Q: How does an antibody grip a site that mixes tryptophans, which suit nonpolar partners, with a lysine and a run of glutamates, which need polar ones? The target is a DUF1257 domain-containing protein from a Deltaproteobacteria bacterium.

Target sequence: MVPHARAPRLVRLPPRGAGGVAEAGPRRRRGEGPVSHFTQVETKINDLACLKLALADLELEFAEATEDQLVKVRGWKGSTLTAEAKIKASKSYDIGLQLTEEGTYKLVADWWGIEEETNETQEKITQRIVQRYAYHKVKKEVAAQGFTMDEEQVQPDGTIKLGVSKW

Starting antibody Fv: VH: EVQLVESGGGLVQPGGSLRLSCAASGFTFSDSYMNWVRQAPGKGLEWVSWISADGSRTYYADSVKGRFTISRDNAKNSLSLQMNSLRDEDTAVYYCARTDPGSRNPFMDVWGQGTTVTVSS VL: DIQMTQSPSSVSASVGDRVTITCRASQGISRFLAWYQQKPGKAPKFLIYAASNLQSGVPSRFSGSGSGTDFTLTISSLQPEDFATYYCLQVKGDIDTFGGGTKVEIK

The predicted pose of the binder on its target:
């Protein structure tokens, strides 16, 4: 018979709130043509593999830069900026991921265009992405310690309760 | 005070050319998208052309495409419209207009007083 | 191109009347719509942005509504200074398009 499984224990993830989100004001994009109507949101995302899993959960398309070429993030009236990766946020608009000096990604987008096409706020979109990312990040770390995850529940305060078992 | 002042309108024969100018003051011109809009006598407003803040992207109404060229000189705070192969139907008051430089407001918020172009034999 | 159909083309009204103007887009434009007021011999005046937000200095008797294809400008109690021509504008596409205009005239 396989080794004894330990009883599941509670692991708390951050609530659905946009953890680590800084207020993004209007800011001119440096040195590249169009008026800077792209604004940024700070995140703690530093693991694109976990982000890909999160985006798959949310059914959002994702594209990464190649070694030779950054991706183009689409904005209003054909405006673009470049980024290390992007999420197709709507028919016409993308969310760019630009790497910071701290090794995390900021989300850069024409948020007004995205909000108008999706009928959702920047805050809700960011919250869903960050929450699913955090889930996969914890799942990866739990697995690296020799545990397996065996359940997922969303709590009333927006946190995610996980059951884990060791093999 | 934010101001836009058009100039260069006048009388021109069909097939002729004319260059309109728009002088901007009271705001950072190089941060703004700019537009030309025209209004024929007794008619409604017709959008003509748009230019990005650095001038790298332009769009034109089908009615003027290939005949008109929008351009800007950010060092001089000046917008221009080169109009070639003019037709009777190009007779109008021509307005320049600023698209709000704020990233969340892509609408024309400030307009000049207009300059009149008359194309007739 | 995105076509804007504005109606009515004109309306006769008295001071104090409620006036309703509509615009219909030939395809979805989300809330990429503005309203402008124009008096004879003057440049257009910016009234409403993003379908429903009043520009600074615009009286509260003006209101806008709609999303997608159907949009409405309402003047709740018409004042003497409101007799003018009104235009909607879409900016969703690369090419911007005005509606045909609605002239609000004194009855």
């Amino acid at each position: 018979m396989v080794p004894h499984a330990r009883a599941p224990r509670l692991v708390r993830l951050p609530p659905r709130g946009a953890g680590g989100v800084a207020e993004a004001g209007p800011r001119r994009r440096r040195g590249e043509g169009p008026v800077s109507h792209f604004t940024q949101v700070e995140t703690k995302i530093n693991d694109l593999a976990c982000l890909k899993l999160a985006l798959a959960d949310l059914e959002l398309e994702f594209a990464e830069a190649t070694e030779d070429q950054l991706v183009k993030v689409r904005g209003w009236k054909g405006s673009t900026l470049t980024a290390e990766a992007k999420i197709k946020a709507s028919k016409s608009y993308d969310i760019g991921l630009q790497l910071t000096e701290e090794g995390t990604y900021k989300l850069v987008a024409d948020w007004w265009g995205i909000e108008e096409e999706t009928n959702e706020t920047q805050e809700k979109i960011t919250q869903r992405i960050v929450q699913r990312y955090a889930y996969h990040k914890v799942k990866k770390e739990v697995a690296a310690q020799g545990f397996t995850m065996d359940e997922e529940q969303v709590q009333p305060d927006g946190t995610i309760k996980l059951g884990v078992s060791k093999w | 005070e934010v101001q836009l002042v058009e100039s260069g309108g006048g009388l021109v024969q069909p097939g002729g050319s004319l260059r309109l100018s728009c002088a901007a003051s009271g705001f950072t011109f190089s941060d703004s998208y700019m537009n030309w809009v025209r209004q024929a006598p007794g008619k409604g407003l017709e959008w003509v052309s748009w230019i990005s803040a650095d001038g790298s992207r332009t769009y034109y109404a089908d009615s003027v495409k290939g005949r008109f060229t929008i351009s800007r000189d950010n060092a001089k705070n000046s917008l221009s419209l080169q109009m070639n192969s003019l037709r009777d139907e190009d007779t109008a008051v021509y307005y320049c207009a600023r698209t709000d430089p704020g990233s969340r407001n892509p609408f024309m918020d400030v307009w000049g007083q207009g300059t009149t172009v008359t194309v007739s034999s | 191109d995105i076509q804007m159909t504005q109606s009515p083309s004109s309306v006769s009204a008295s001071v104090g009347d409620r006036v309703t103007i509509t615009c219909r887009a030939s395809q979805g434009i989300s809330r990429f719509l503005a309203w402008y007021q124009q008096k004879p011999g003057k440049a257009p005046k910016f009234l409403i942005y993003a379908a429903s937000n009043l520009q600074s200095g615009v009286p509260s008797r003006f209101s806008g509504s709609g999303s997608g294809t159907d949009f409405t400008l309402t003047i709740s109690s018409l004042q003497p200074e409101d007799f003018a021509t009104y235009y909607c504008l879409q900016v969703k596409g690369d090419i911007d398009t005005f509606g045909g205009g609605t002239k609000v005239e004194i009855k």

A: The structures and binding effects here, however plausible, are computed rather than measured. Numbering is sequential along each chain, with no antibody scheme. Binder residues are marked heavy or light, and the rest are the target's.

At the start, heavy Y33, heavy P106 and light V91 help surround W76, while light D96 forms a salt bridge with K77. The heavy CDR3 loop lies against W112, and basic side chains pair with E115, E116 and E117.

Q: Does heavy R57E/R104Y favour binding or disfavour it?

A: The prediction disfavours it, so the start remains the working design. Heavy R57 hydrogen-bonds to the K77 backbone and touches S79, while heavy R104 rests on W112 and pairs with E115. The mutant cannot be placed reliably. Losing positive charge near an acidic patch may hurt, but neither mutation can be singled out.

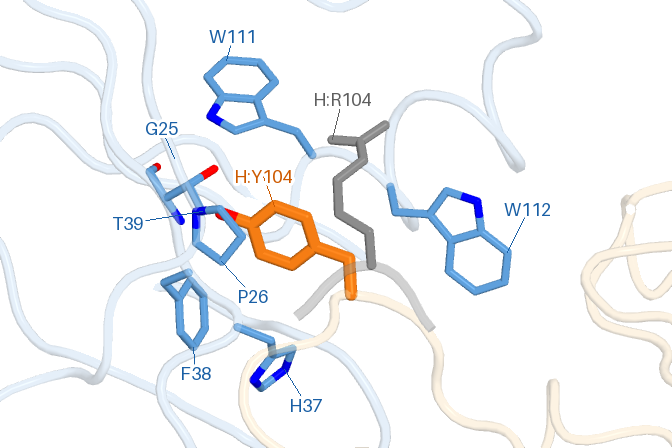
Heavy R104Y is overlaid on the earlier pose near H37, W111 and W112, with the old side chain gray, the new one orange and target residues blue. In every panel, a dashed line is a polar contact in that particular model; a bond that most other predictions lack is treated as absent in the text.

Q: If you tried heavy P106Y, what would you anticipate for binding?

A: A large predicted improvement, and this becomes the working design. The proline touches W76 and W112. Tyrosine keeps both, reaches H37, and hydrogen-bonds to D110 and the G113 backbone. A broad ring tipped with a hydroxyl seems to suit this partly aromatic, partly polar spot, even though light F32 loses contact with W76.

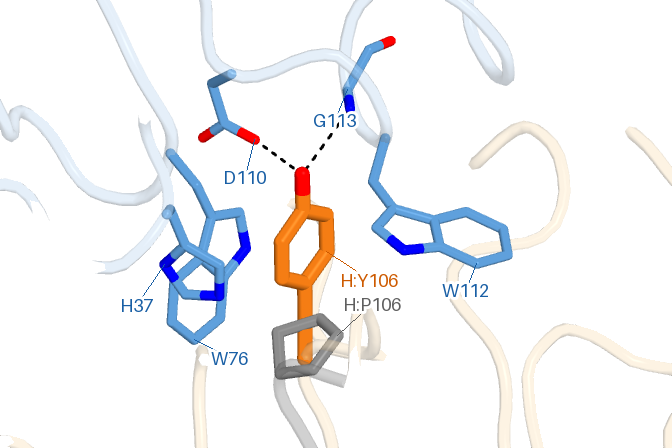
Heavy P106Y is shown with H37, W76, D110, W112 and G113.

Q: Does heavy W50Q/light F32K cost us anything in binding?

A: Yes, a great deal in the prediction, and it is set aside. Heavy W50 sits against W76 and K77, and light F32 against E116. The mutant has no dependable pose. Removing aromatic surface from both chains is a plausible cause, with each mutation's share unknown.

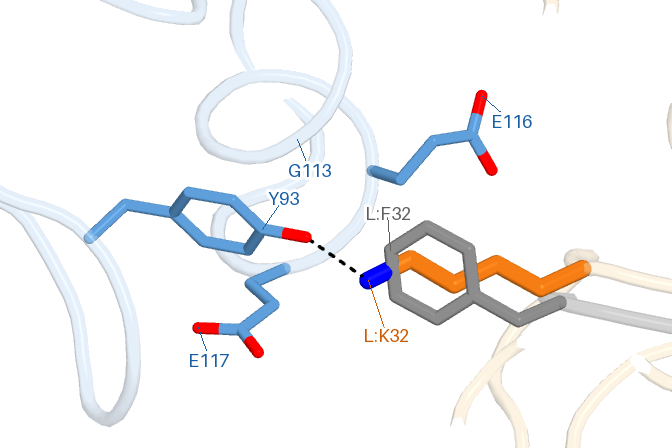
Light F32K is shown near Y93, G113, E116 and E117.

Q: Is heavy F107Y favourable or unfavourable?

A: Favourable, as modelled, and it joins the working design. Neither ring makes a consistent target contact at this stage, so the contacts do not explain the gain.

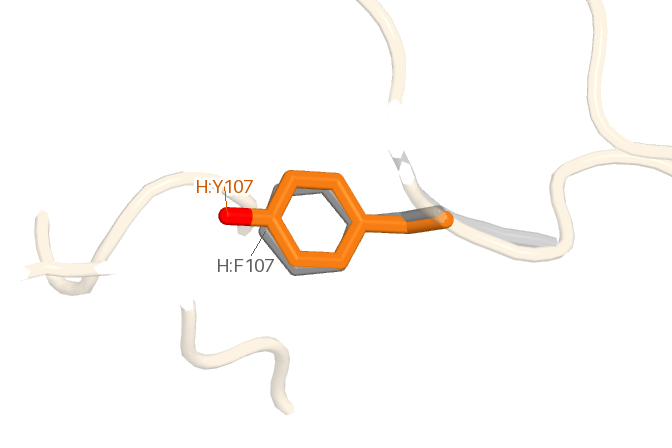
Heavy F107Y is shown with the old binder overlaid on the new pose and no target residue close enough to draw.

Q: What would you expect from heavy P101L?

A: A decline in predicted binding, so proline stays. Leucine keeps the proline's contact with H37 and adds W76. However, heavy W50 loses W76, and heavy Y59 loses its packing and hydrogen bond with K77. The larger side chain may unsettle its neighbours.

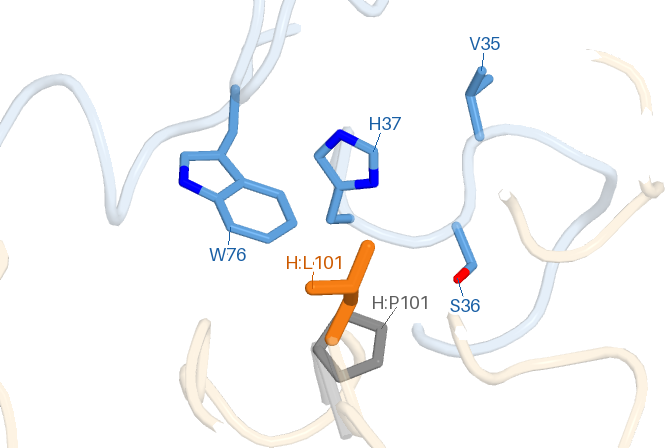
Heavy P101L is shown beside V35, S36, H37 and W76.

Q: Is there a price for heavy T99I?

A: Yes, a steep one in predicted binding, and it is dropped. Threonine only grazes W76, whereas isoleucine presses against it, and heavy D54 picks up P34. Again, though, heavy W50 comes away from W76 and heavy Y59 from K77. The added packing apparently displaces more useful contacts.

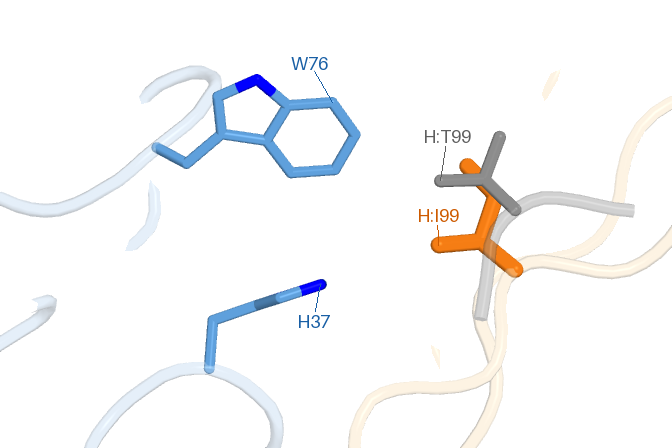
Heavy T99I is shown with H37 and W76.

Q: Does the reversion heavy Y106P help or hinder binding?

A: It hinders predicted binding greatly, so tyrosine stays. Proline holds only W112, giving up H37, W76 and the hydrogen bonds to D110 and G113. Nearby, heavy R104 loses W112 and the heavy N105 backbone loses H37. Gains elsewhere, including a bond from heavy Y33 to H37, evidently fall short. The tyrosine may support the surrounding loop as well.

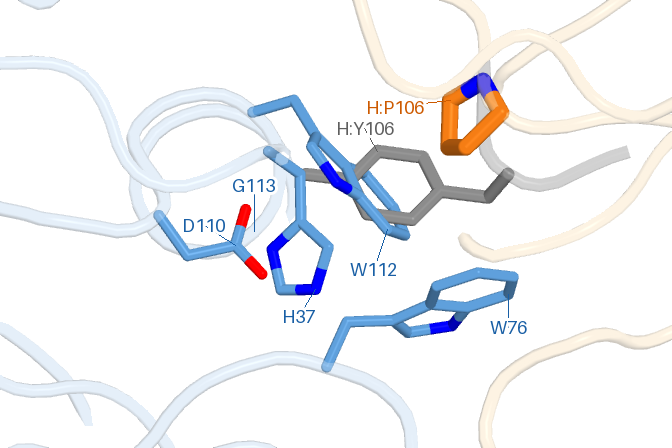
Heavy Y106P is shown among H37, W76, D110, W112 and G113.

Q: What outcome would you anticipate for heavy G102R?

A: A computed decline, so it is left out. Neither residue holds a steady target contact, and new contacts from heavy D54 to P34 and heavy Y106 to G113 do not explain a loss. Perhaps the loop needs glycine's backbone freedom.

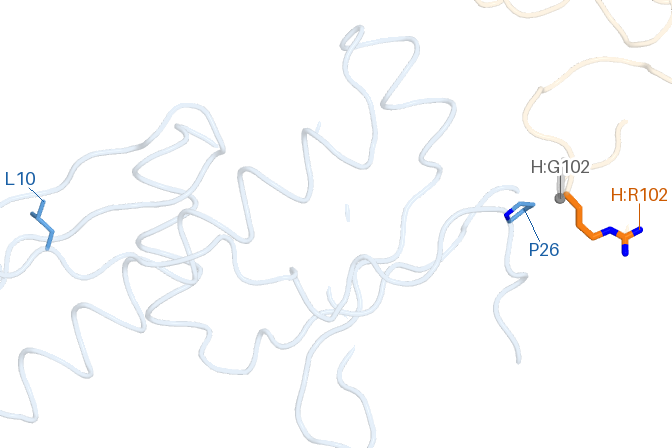
Heavy G102R is shown with L10 and P26.

Q: Do we lose any binding with heavy S30I?

A: Yes, predicted binding falls, and serine stays. Serine just brushes V35, while isoleucine finds no lasting partner. So small a change in contacts leaves the cause unclear.

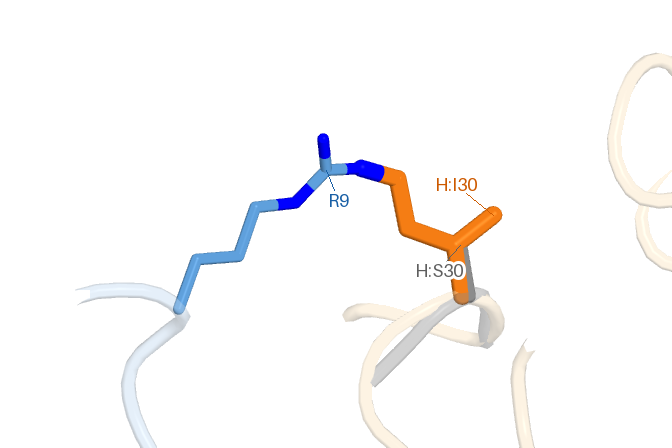
Heavy S30I is shown near R9, with the old binder overlaid on the new pose.

Q: Does light S30G/K92Y favour binding or disfavour it?

A: The prediction favours it, and both mutations enter the working design. Light position 30 skims E116 and E117 either way. At light position 92, tyrosine keeps the hydrogen bond to S92 and the packing on E117, trading the salt bridge to E117 for a hydrogen bond.

Heavy Y106 now touches E116, and heavy Y107 hydrogen-bonds to it. Light R31 loses its salt bridge to E116 but bonds to the E115 backbone. The glutamates seem well served by neutral hydrogen-bond donors, though neither mutation can take the credit alone.

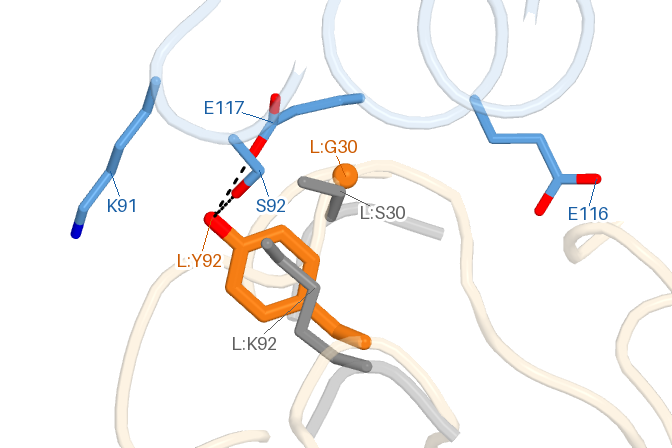
Light S30G/K92Y is shown with K91, S92, E116 and E117.

Q: If you tried light R31S, what would you expect?

A: Essentially no change in predicted binding, and arginine stays. Serine loses the bond to the E115 backbone but keeps the packing and backbone bond with E116, and the hydrogen bond to N119. A positive charge appears dispensable here.

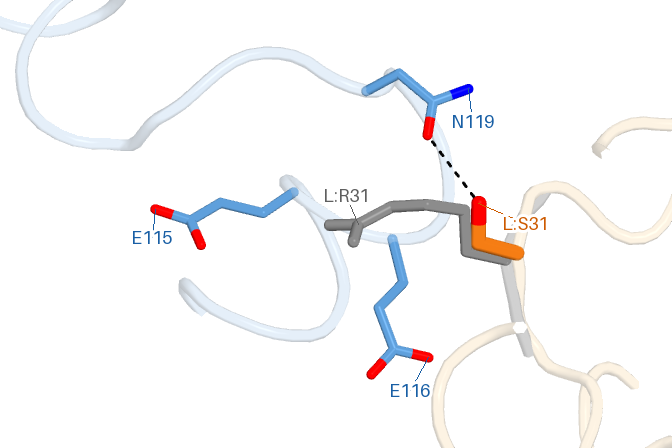
Light R31S is shown beside E115, E116 and N119.

Q: Does heavy Y106K cost us anything?

A: Yes, modelled binding drops, so tyrosine is retained. Lysine still touches H37 and W76 and forms a salt bridge with D110, but it loses W112, E116 and the bond to G113. Heavy N105 also loses H37, and light F32 loses W76. Pairing charges apparently cannot replace the ring and its hydroxyl.

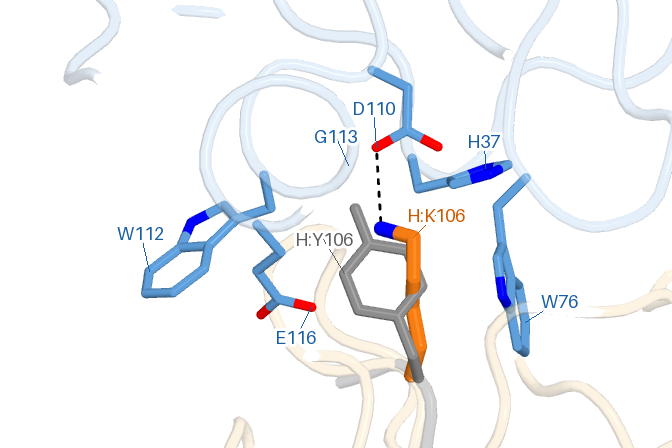
Heavy Y106K is shown with H37, W76, D110, W112, G113 and E116.

Q: Does heavy D31Q work for binding or against it?

A: Neither, it seems from the prediction, and it is not adopted. Both side chains lie against V35, and heavy A53 gains a contact there too. That nonpolar neighbour presumably has no use for the aspartate's charge.

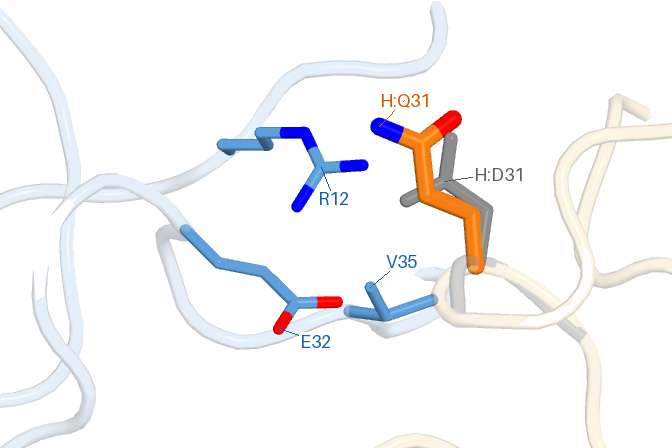
Heavy D31Q is shown near R12, E32 and V35, with the old binder overlaid on the new pose.

Q: What would you anticipate from heavy Y33W/P101L?

A: About the same predicted binding, so the working design stands. Heavy Y33 touches H37 and W76, whereas tryptophan touches W76 and K77. Leucine keeps H37 and exchanges V35 and S36 for W76. Light V91 gains a backbone bond to K77, but heavy Y59 loses its bond there, heavy W50 loses W76 and heavy R57 loses S79.

The tryptophan may offset the leucine's earlier penalty, but the light chain has also changed since that mutant.

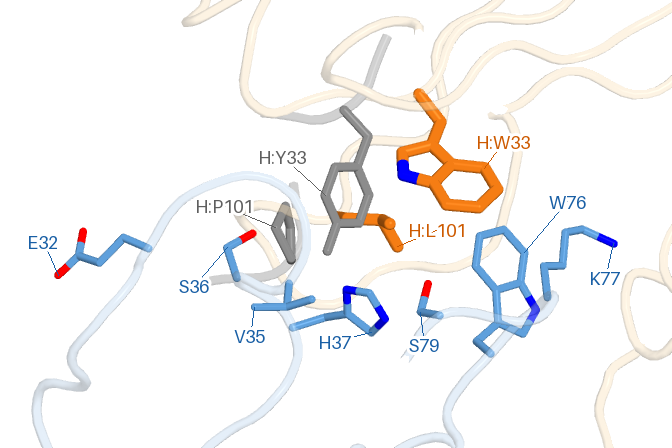
Heavy Y33W/P101L is shown with V35, S36, H37, W76, K77 and S79.

Q: Do we give up any binding with heavy W50V/T99W?

A: Yes, the predicted loss is large, and the pair is discarded. Heavy W50 covers W76 and K77, whereas valine hardly reaches K77. The new tryptophan adds H37 to the threonine's W76 contact, but the pose shifts. Heavy P101 and heavy N105 lose H37, and light R31 loses E115. Lost packing at one position and crowding at the other could both contribute.

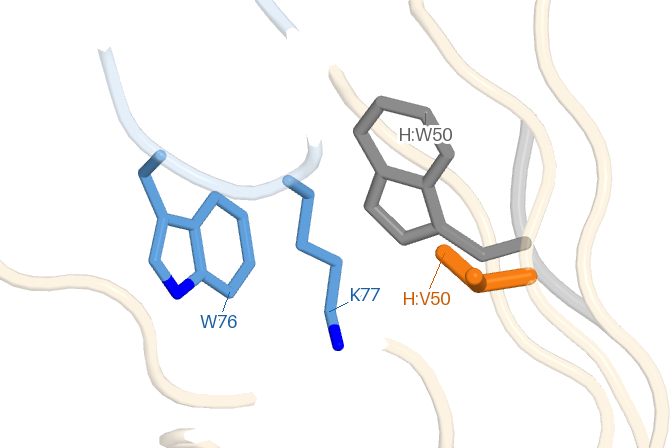
Heavy W50V is shown beside W76 and K77.

Q: Does light D96G favour binding or disfavour it?

A: It strongly disfavours predicted binding, so aspartate stays. Glycine cannot make the salt bridge to K77, and no trustworthy pose emerges. This suggests that the charge pair anchors the interface, although added loop flexibility could also matter.

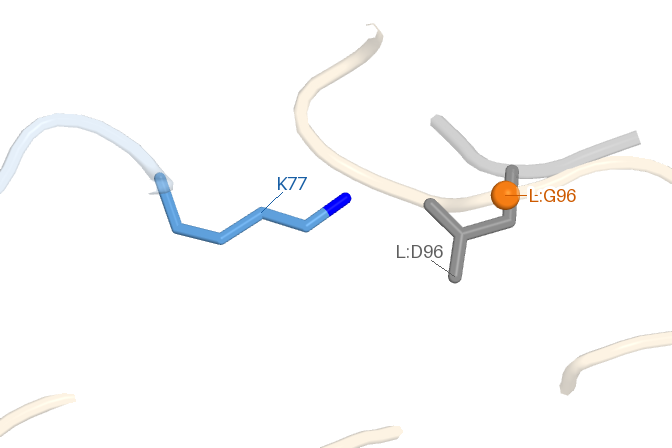
Light D96G is shown with K77.

Q: What outcome would you expect for heavy R104K?

A: Essentially no computed change, and arginine is kept. Lysine likewise rests on W112 and pairs with E115, while heavy A53 gains V35 and the heavy P101 backbone bonds to H37. Either long, positive side chain seems to serve.

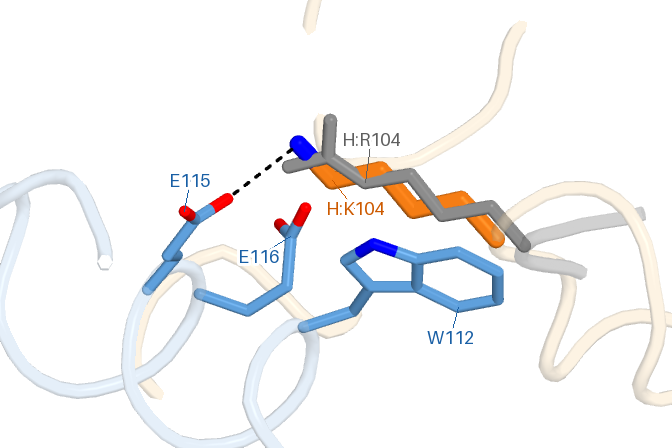
Heavy R104K is shown with W112, E115 and E116, with the old binder overlaid on the new pose.

Q: Which design comes out best overall?

A: The one carrying heavy P106Y/F107Y and light S30G/K92Y. It is predicted to bind far better than the start, with a confidently modelled interface.

Its sequence: VH: EVQLVESGGGLVQPGGSLRLSCAASGFTFSDSYMNWVRQAPGKGLEWVSWISADGSRTYYADSVKGRFTISRDNAKNSLSLQMNSLRDEDTAVYYCARTDPGSRNYYMDVWGQGTTVTVSS VL: DIQMTQSPSSVSASVGDRVTITCRASQGIGRFLAWYQQKPGKAPKFLIYAASNLQSGVPSRFSGSGSGTDFTLTISSLQPEDFATYYCLQVYGDIDTFGGGTKVEIK

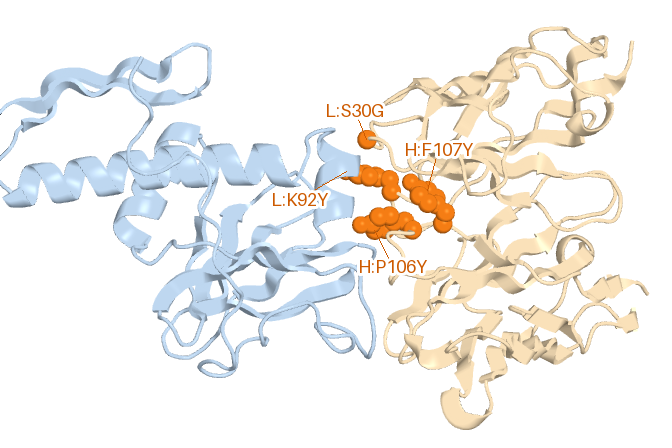
The whole final complex is shown with the target pale blue, the binder pale orange and side chains that differ from the start as orange spheres.

Q: So what does this target want from a binder?

A: The predictions favour tyrosine at heavy 106, with its ring among H37, W76 and W112 and hydrogen bonds to D110 and G113. They also favour aspartate at light 96 opposite K77, with heavy W50, heavy R57, heavy Y59 and the light CDR3 backbone left in place around W76 and K77.

Along the glutamates, they support arginine or lysine at heavy 104 for E115, tyrosine at heavy 107 near E116, and tyrosine at light 92 for E117, the last assessed only alongside glycine at light 30. Serine at light 31 and glutamine at heavy 31 are tolerated.

They argue for keeping heavy S30 and heavy G102, for unclear reasons, and against stripping out heavy W50 and light F32 together. They also discourage extra bulk at heavy 99 or, on its own, at heavy 101, where closer packing on W76 comes with the loss of existing contacts to W76 and K77.